# Nanobody design against an Oscillochloris protein-tyrosine phosphatase

The target is a protein-tyrosine phosphatase from Oscillochloris.

Target sequence: MQPMVYWFTTPVGGRLGTLPHPRGGALLAEEMAALRADGVDVLISLLGQPEQEDSNLEAEPNLAQAAGMEFRSLPIFDFATPPLDSTTAAFIAAIVDDLKAGRSVAIHCWMGVGRSSTIAAGVLGVLGLEPDEAFGVISAARGQPVPDTMEQWHWVERFIHDWAHLRPKHAELS

Starting nanobody (VHH), numbered sequentially along the chain: EVQLVESGGGLVQAGGSLRLSCVASGITSKLYLMAWYRQPPGNERDWVATIARGILYYADSVKGRFTVSRDNAKNTLYLQMNSLEPEDTATYYCWDLLNQIWGQGTLVTVSS

The predicted pose of the binder on its target:
């Protein structure tokens, strides 16, 4: 039986994990309840709108909230990377803050392998891991290699390098 | 294969100090990504402190009282615990973040 979320421990006490997108449509409310029962505090989707529609996930934000989870979205095109900018840095900083508060954060894209690992590795990088170490931890939890592309891997390397300039002013409060 | 062995636990009076050691063996990597956790009796494991490549993280409950340090020559991670309180009573574990491996634990009892 596969786990709902591929969890791993982080340097600051909170759990971070990746998963494939939940089943949509008539199953979505049950999926959200199951994720909350698995301990998810914050659910993050990296799907763009066409993917959300294709998987019948339009109700995901409302149903996640109804199940007691916080929901956030950062659309990233399939096989792509997020922008290397202050908006993405603030998004990652918020995840770091959640982890420092002891919360469990789950990130999905389509399969939970490429885009999800890219963001998760960015978070681990902010917390002190090198890219190969970050992807190693995620890959071990997942049971398969991550991410999907070398472009995603190199994005994490550049993000970590640029973090000091991109981070929000208050990121050091944590 | 990584093996972590904690030591230094014992009985100490409130207000006292204790230093825990975690010796890593069978590992080729450095002690760059290491943490301390504790499990109070009848409770779940709680995160205490982490060293991640020179970045030090502490749980709010131990800030200012506990200090993590590392001695690379001895392949040993330390947790210096000062101003101990009865609620610090727990089994303390070291944890290798990269390999996701726990040590055996060492019991600390703080008497009031």
């Amino acid at each position: 039986m596969q786990p709902m979320v591929y969890w791993f421990t982080t340097p600051v006490g909170g759990r971070l994990g990746t998963l494939p997108h939940p089943r949509g449509g008539a199953l979505l409310a049950e999926e959200m309840a199951a994720l909350r029962a698995d301990g998810v505090d914050v659910l993050i989707s990296l799907l763009g709108q066409p993917e959300q529609e294709d998987s019948n996930l339009e109700a995901e934000p409302n149903l996640a909230q109804a199940a007691g989870m916080e929901f956030r979205s950062l659309p990233i095109f399939d096989f792509a990377t997020p922008p290397l900018d202050s908006t993405t840095a603030a998004f990652i900083a918020a995840i770091v803050d959640d982890l420092k508060a002891g919360r469990s954060v789950a990130i999905h894209c389509w399969m939970g392998v490429g885009r999800s690992s890219t963001i998760a590795a960015g978070v681990l990088g902010v917390l002190g891991l090198e890219p190969d170490e970050a992807f190693g931890v995620i890959s071990a939890a997942r049971g398969q290699p991550v991410p999907d592309t070398m472009e995603q891997w190199h994005w994490v390397e550049r993000f970590i390098h640029d973090w000091a300039h991109l981070r929000p002013k208050h990121a050091e409060l944590s | 294969e990584v093996q972590l062995v904690e030591s230094g636990g014992g009985l100490v009076q409130a207000g006292g100090s204790l230093r825990l050691s975690c010796v890593a063996s069978g590992i080729t990597s450095k002690l760059y990504l290491m943490a301390w956790y504790r499990q109070p009796p009848g409770n779940e494991r709680d995160w205490v402190a982490t060293i991640a490549r020179g970045i030090l993280y502490y749980a709010d409950s131990v800030k200012g009282r506990f200090t993590v340090s590392r001695d690379n020559a001895k392949n040993t991670l330390y947790l210096q615990m000062n101003s101990l309180e009865p609620e610090d009573t727990a089994t303390y574990y070291c944890w290798d973040l990269l390999n996701q491996i726990w040590g055996q634990g060492t019991l600390v009892t703080v008497s009031s």

Nothing here is measured experimentally: both structures and binding effects are computational predictions.

## 1. Y57F + Q100E

In the starting design, which serves as the parent, CDR2 residue Tyr57 lies against target Pro11, Val12, Lys100 and Leu127 and hydrogen-bonds to the Leu127 backbone. Gln100 in CDR3 only grazes target Phe8 and Val137. Scoring Y57F + Q100E suggests much poorer binding, and the parent stays.

The candidate has no reliable predicted pose. Phenylalanine keeps the ring but lacks the hydroxyl, so a lost hydrogen bond is a plausible cause, although the new negative charge at binder position 100 may also contribute.

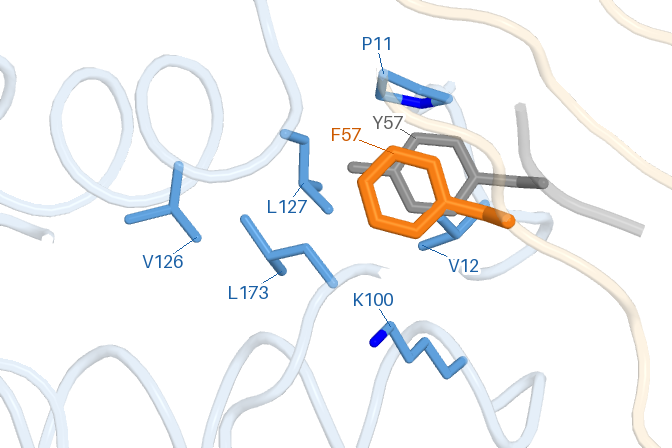
Y57F, with the old side chain in gray, the new one in orange, and target residues including Pro11, Val12, Lys100 and Leu127 in blue. Dashes in these pictures mark polar contacts in a single prediction; the discussion ignores those that don't recur across predictions.

## 2. L33H + W95L

Leu33 in CDR1 rests on target Leu129, while Trp95 in CDR3 makes marginal contact with target Thr9. For binding to the target, L33H + W95L is predicted to be strongly detrimental, so neither edit is kept.

No dependable complex emerges. Histidine puts a polar ring beside a hydrophobic target residue, and removing the bulky tryptophan may disturb the support for the binder's loops. Either edit could be responsible.

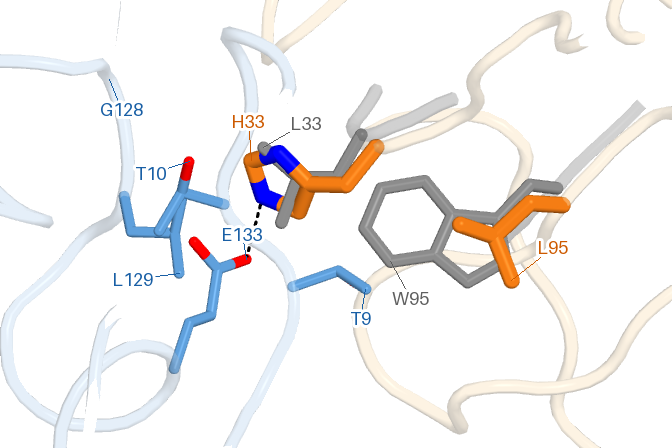
L33H + W95L, shown with target Thr9, Thr10, Gly128, Leu129 and Glu133.

## 3. T50P

Thr50 in CDR2 sits against target Pro11 and hydrogen-bonds to its backbone. Swapped into the parent, T50P severely impairs predicted binding and is dropped.

The binder can no longer be placed with confidence. Proline has neither a hydroxyl nor a backbone NH, so it probably loses the bond to the target and may also distort the strand leading into the CDR2 loop.

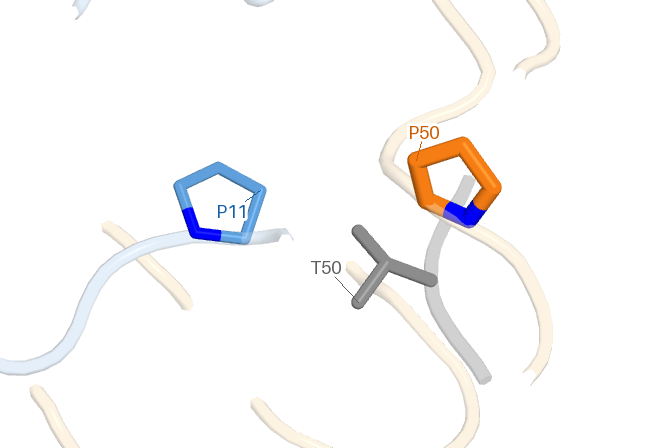
T50P beside target Pro11.

## 4. T50R + Y57N

This candidate replaces two CDR2 residues that hydrogen-bond to the target's backbone, Thr50 at target Pro11 and Tyr57 at target Leu127. Both also pack against that proline. Relative to the parent, T50R + Y57N is expected to reduce binding greatly, and the parent is retained.

The pose is too uncertain to assign contacts. Arginine is probably too long for the threonine's space, and asparagine too short to cover the surface under the tyrosine ring, but the two effects cannot be separated.

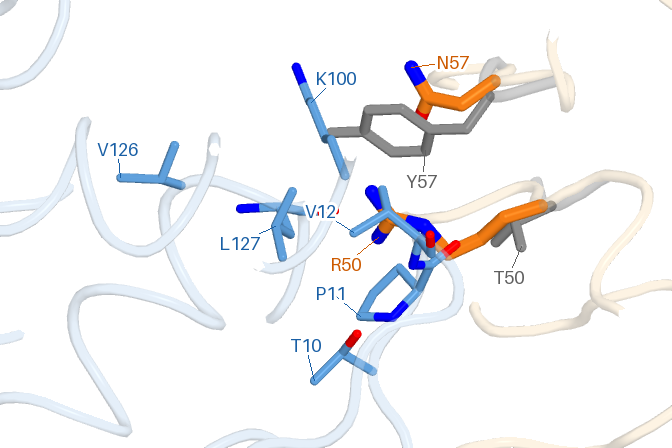
T50R + Y57N laid onto the parent's pose, with target residues including Pro11, Val12, Lys100 and Leu127.

## 5. I55K + Q100P

Ile55 in CDR2 just brushes target Gly128, and Gln100 in CDR3 has similarly faint contact with target Phe8 and Val137. With I55K + Q100P, the binder's modelled hold on the target is tighter. This candidate becomes the parent.

Binder Lys55 packs against target Leu127 and Gly128, while Pro100 has no persistent target contact. Lysine's long hydrocarbon stem may reach surface that the branched isoleucine misses. Proline could also help by stiffening CDR3, so neither edit takes the credit alone.

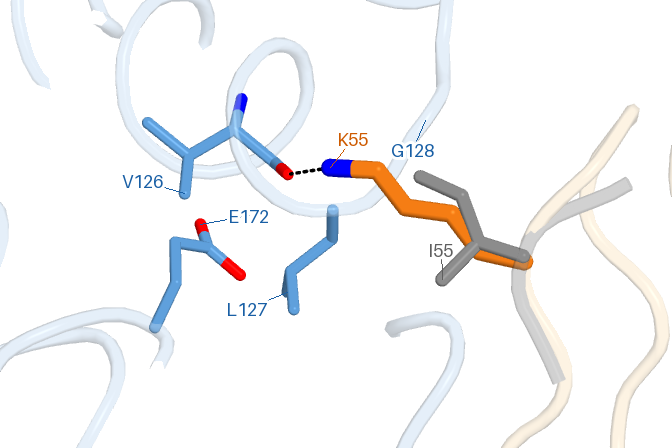
I55K, shown with target Val126, Leu127, Gly128 and Glu172.

## 6. R53Q

In the new parent, Arg53 in CDR2 forms salt bridges with target Glu130 and Glu133. The prediction for R53Q points to much poorer binding, so arginine stays.

No trustworthy pose is found. Glutamine is polar and fairly long, but it is uncharged and cannot form a salt bridge. The result suggests that this acidic patch needs arginine's positive charge, its reach, or both.

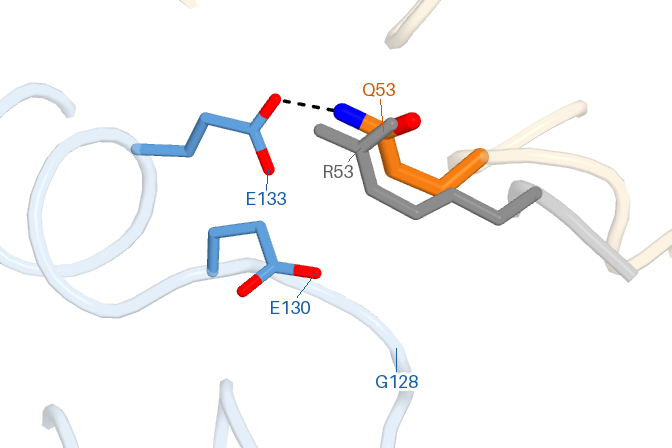
R53Q near target Gly128, Glu130 and Glu133.

## 7. A52V

Ala52 in CDR2 scarcely reaches target Leu127 and Gly128. For binding, A52V is computed to be beneficial, and it joins I55K + Q100P in the parent.

Binder Val52 now fits against target Pro11 and Gly128. Its extra methyl groups probably fill a small gap between the two target loops that carry these residues, burying nonpolar surface without adding a flexible side chain.

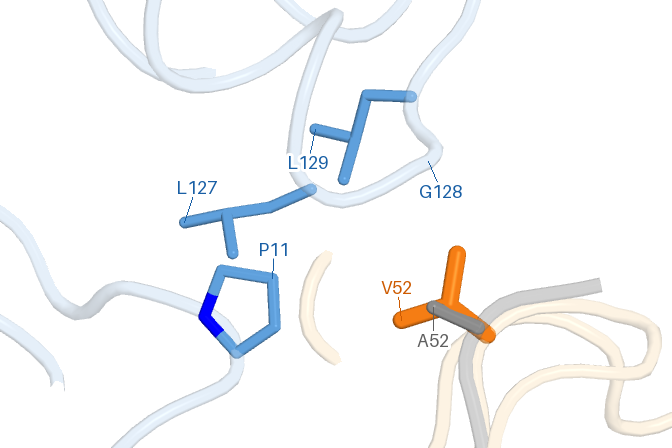
A52V among target Pro11, Leu127, Gly128 and Leu129.

## 8. Y32N

Tyr32 in CDR1 has no lasting contact with the target. Introduced into the parent, Y32N does not appreciably alter predicted binding and is not carried forward.

Binder Asn32 does not engage the target either. That a large aromatic ring can give way to a small amide suggests this side chain contributes little to the interface.

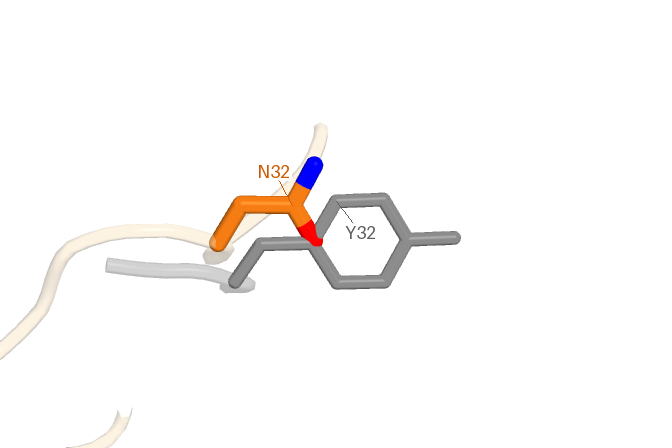
Y32N, with no target residue close enough to be drawn.

## 9. T28N + L33V

Both edits fall in CDR1. Binder Thr28 makes no consistent target contact, and in the current parent Leu33 leans on target Glu133. What T28N + L33V does to predicted binding is improve it, and both edits pass into the parent.

Binder Asn28 remains off the interface, and Val33 only skims target Leu129 and Glu133. Elsewhere, Leu97 in CDR3 regains a contact with target Thr10 seen in the starting design. The smaller valine may let neighbouring loops settle closer, but contacts at the edited positions do not explain the gain, and neither edit is tested alone.

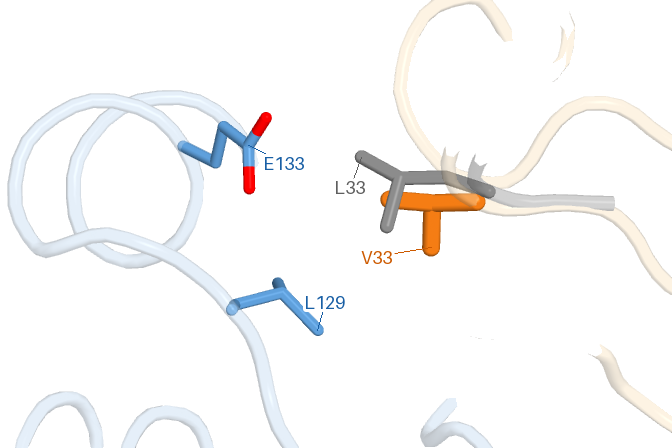
L33V beside target Leu129 and Glu133.

## 10. T50Y

Thr50 in CDR2 still touches target Pro11 and hydrogen-bonds to its backbone. With T50Y, the binder's predicted hold is far looser, and the parent keeps threonine.

The candidate has no well-defined pose. Tyrosine has a hydroxyl too, but carries it much farther out on a bulky ring. Together with the proline and arginine candidates, this suggests that the site needs a small side chain with a hydrogen-bonding group close to the binder's backbone.

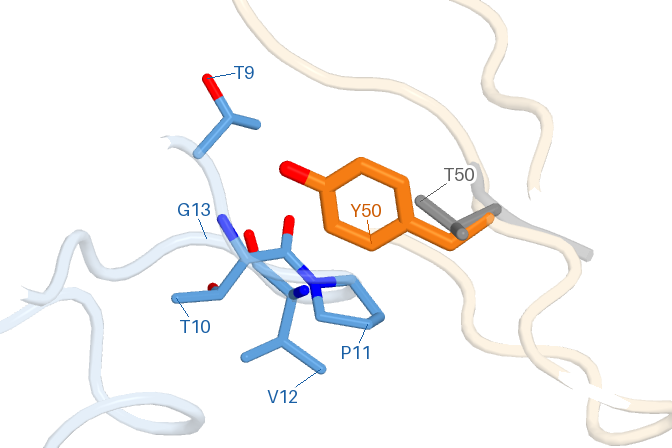
T50Y laid onto the parent's pose, with target Thr9 through Gly13.

## 11. V52I + R53T

In CDR2, Val52 nestles against target Pro11, Gly128 and Leu129, and its neighbour Arg53 forms a salt bridge with target Glu133. Scoring V52I + R53T suggests far poorer binding, and the pair is discarded.

No reliable contacts can be read from the prediction. Threonine cannot keep the salt bridge, and R53Q indicates that losing the arginine could be enough to explain the drop. Isoleucine might crowd the valine's niche, but its own effect is unknown.

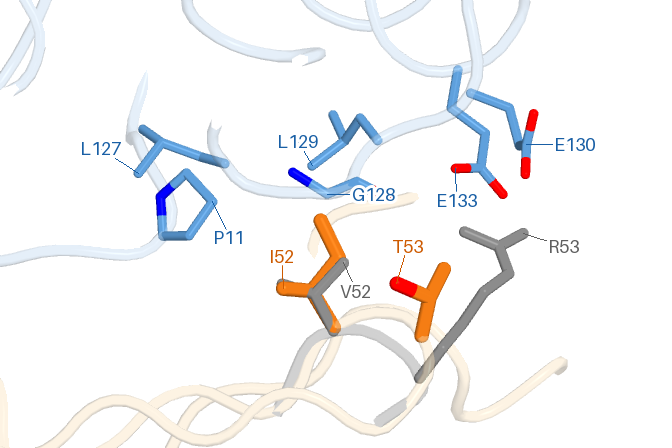
V52I + R53T laid onto the parent's pose, with target residues including Pro11, Gly128, Leu129 and Glu133.

## 12. K30N

Lys30 in CDR1 forms no stable contact with the target. For binding, K30N is predicted to be about neutral, so the parent is unchanged.

Binder Asn30 also lacks a target partner. Removing a positive charge costs little here, unlike at binder position 53, which suggests that charge matters mainly where it meets a specific acidic residue.

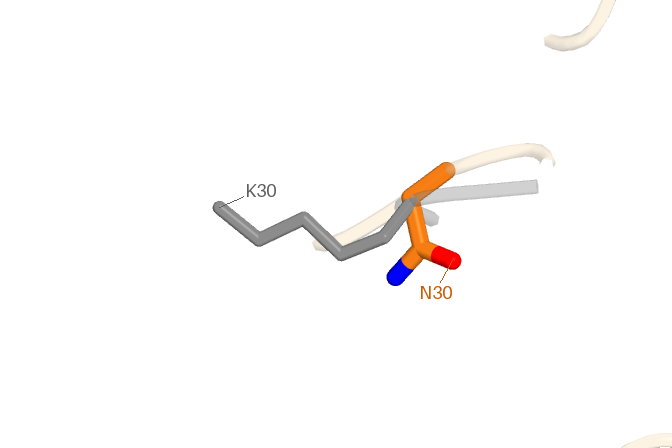
K30N, with no target residue near enough to appear.

## 13. R53Y + L98V

Arg53 in CDR2 and Leu98 in CDR3 both meet target Glu133, the first through a salt bridge and the second through packing. Swapped into the parent, R53Y + L98V sharply impairs computed binding, and neither edit is adopted.

The binder is modelled in a different pose. Its Tyr53 lies on target Arg72 and hydrogen-bonds to the backbone of target Ser73, while its Val98 touches target Pro75. The move probably reflects loss of the charged anchor at the original site, in line with the other Arg53 replacements, though L98V may contribute.

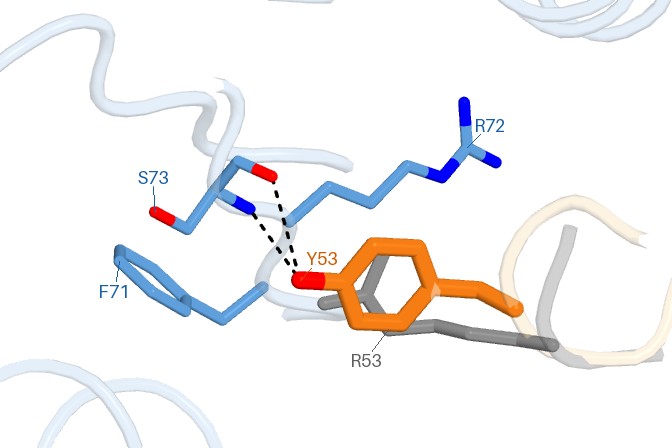
R53Y, with the parent laid onto the new pose beside target Phe71, Arg72 and Ser73.

## 14. L98I

Leu98 in CDR3, which rests against target Glu133, is exchanged for its isomer. Relative to the parent, L98I does essentially nothing to predicted binding, and leucine stays.

Binder Ile98 touches target Leu129 as well as Glu133, but binder Val52 loses its own contact with Leu129. The gain and the loss may simply offset each other.

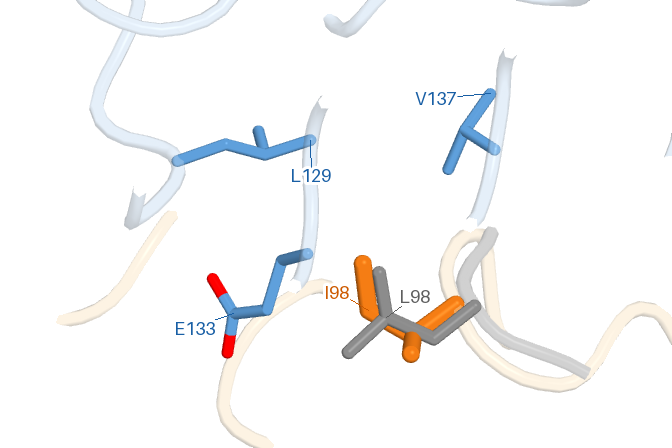
L98I, shown with target Leu129, Glu133 and Val137.

## 15. L31I + L98I

Leu31 in CDR1 has no regular target contact, while Leu98 in CDR3 lies against target Glu133. With L31I + L98I, the binder's modelled hold is neither clearly tighter nor looser, and the parent stands.

Binder Ile31 stays off the interface, and Ile98 again meets target Leu129 and Glu133. Both edits preserve size and hydrophobicity, which probably explains why they matter so little.

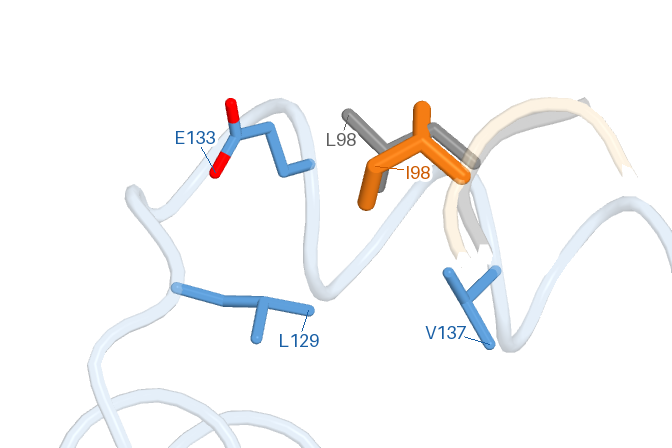
The L98I edit of this pair, near target Leu129, Glu133 and Val137.

## Final design

The best design is candidate 9, which carries T28N + L33V + A52V + I55K + Q100P. It is predicted to bind far better than the starting nanobody, and its interface is modelled with confidence.

Final sequence: EVQLVESGGGLVQAGGSLRLSCVASGINSKLYVMAWYRQPPGNERDWVATIVRGKLYYADSVKGRFTVSRDNAKNTLYLQMNSLEPEDTATYYCWDLLNPIWGQGTLVTVSS

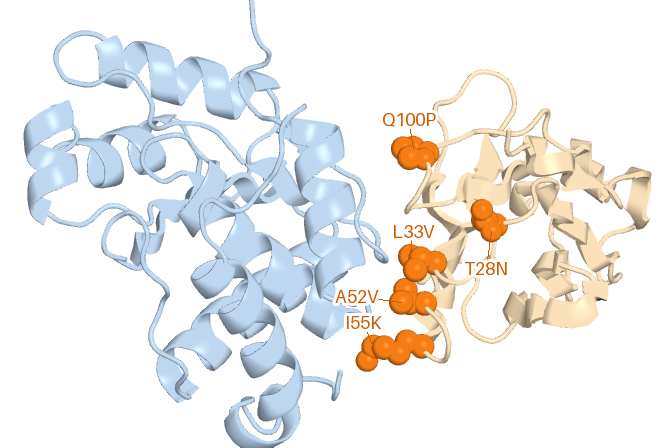
The whole final complex, with the target in pale blue, the binder in pale orange and the side chains that differ from the start as orange spheres.

## What the target wants from a binder

The predictions favor an interface led by CDR2 that spans the target loop from Thr9 to Gly13 and the target stretch from Leu127 to Glu133. Binder position 50 suits a small hydrogen-bonding residue, threonine, against target Pro11. Position 53 suits a long, positive side chain, arginine, opposite target Glu133. Single edits support both preferences. Position 57 appears to suit tyrosine, whose ring covers target Pro11, Val12, Lys100 and Leu127, and which hydrogen-bonds to the target's Leu127 backbone and Glu172 in the final model. The evidence there comes only from paired edits.

Around these anchors, valine is favored over alanine at binder position 52. Lysine fits position 55, although it arrives with a second edit. In the final model it lies along target Leu127 and Gly128, forms a salt bridge with target Glu172 and hydrogen-bonds to the backbone of target Leu173.

Hydrophobic binder residues complete the interface. Framework Trp47 covers target Pro11 to Gly13 and binder Leu97 covers target Thr9 to Pro11, though neither is varied. Leucine and isoleucine serve about equally at binder position 98.

The predictions argue against proline or bulky residues at binder position 50, against removing the charge at 53 and, less firmly, against replacing Tyr57. The edits tried at CDR1 positions 30 to 32, which do not engage the target, leave predicted binding about where it is.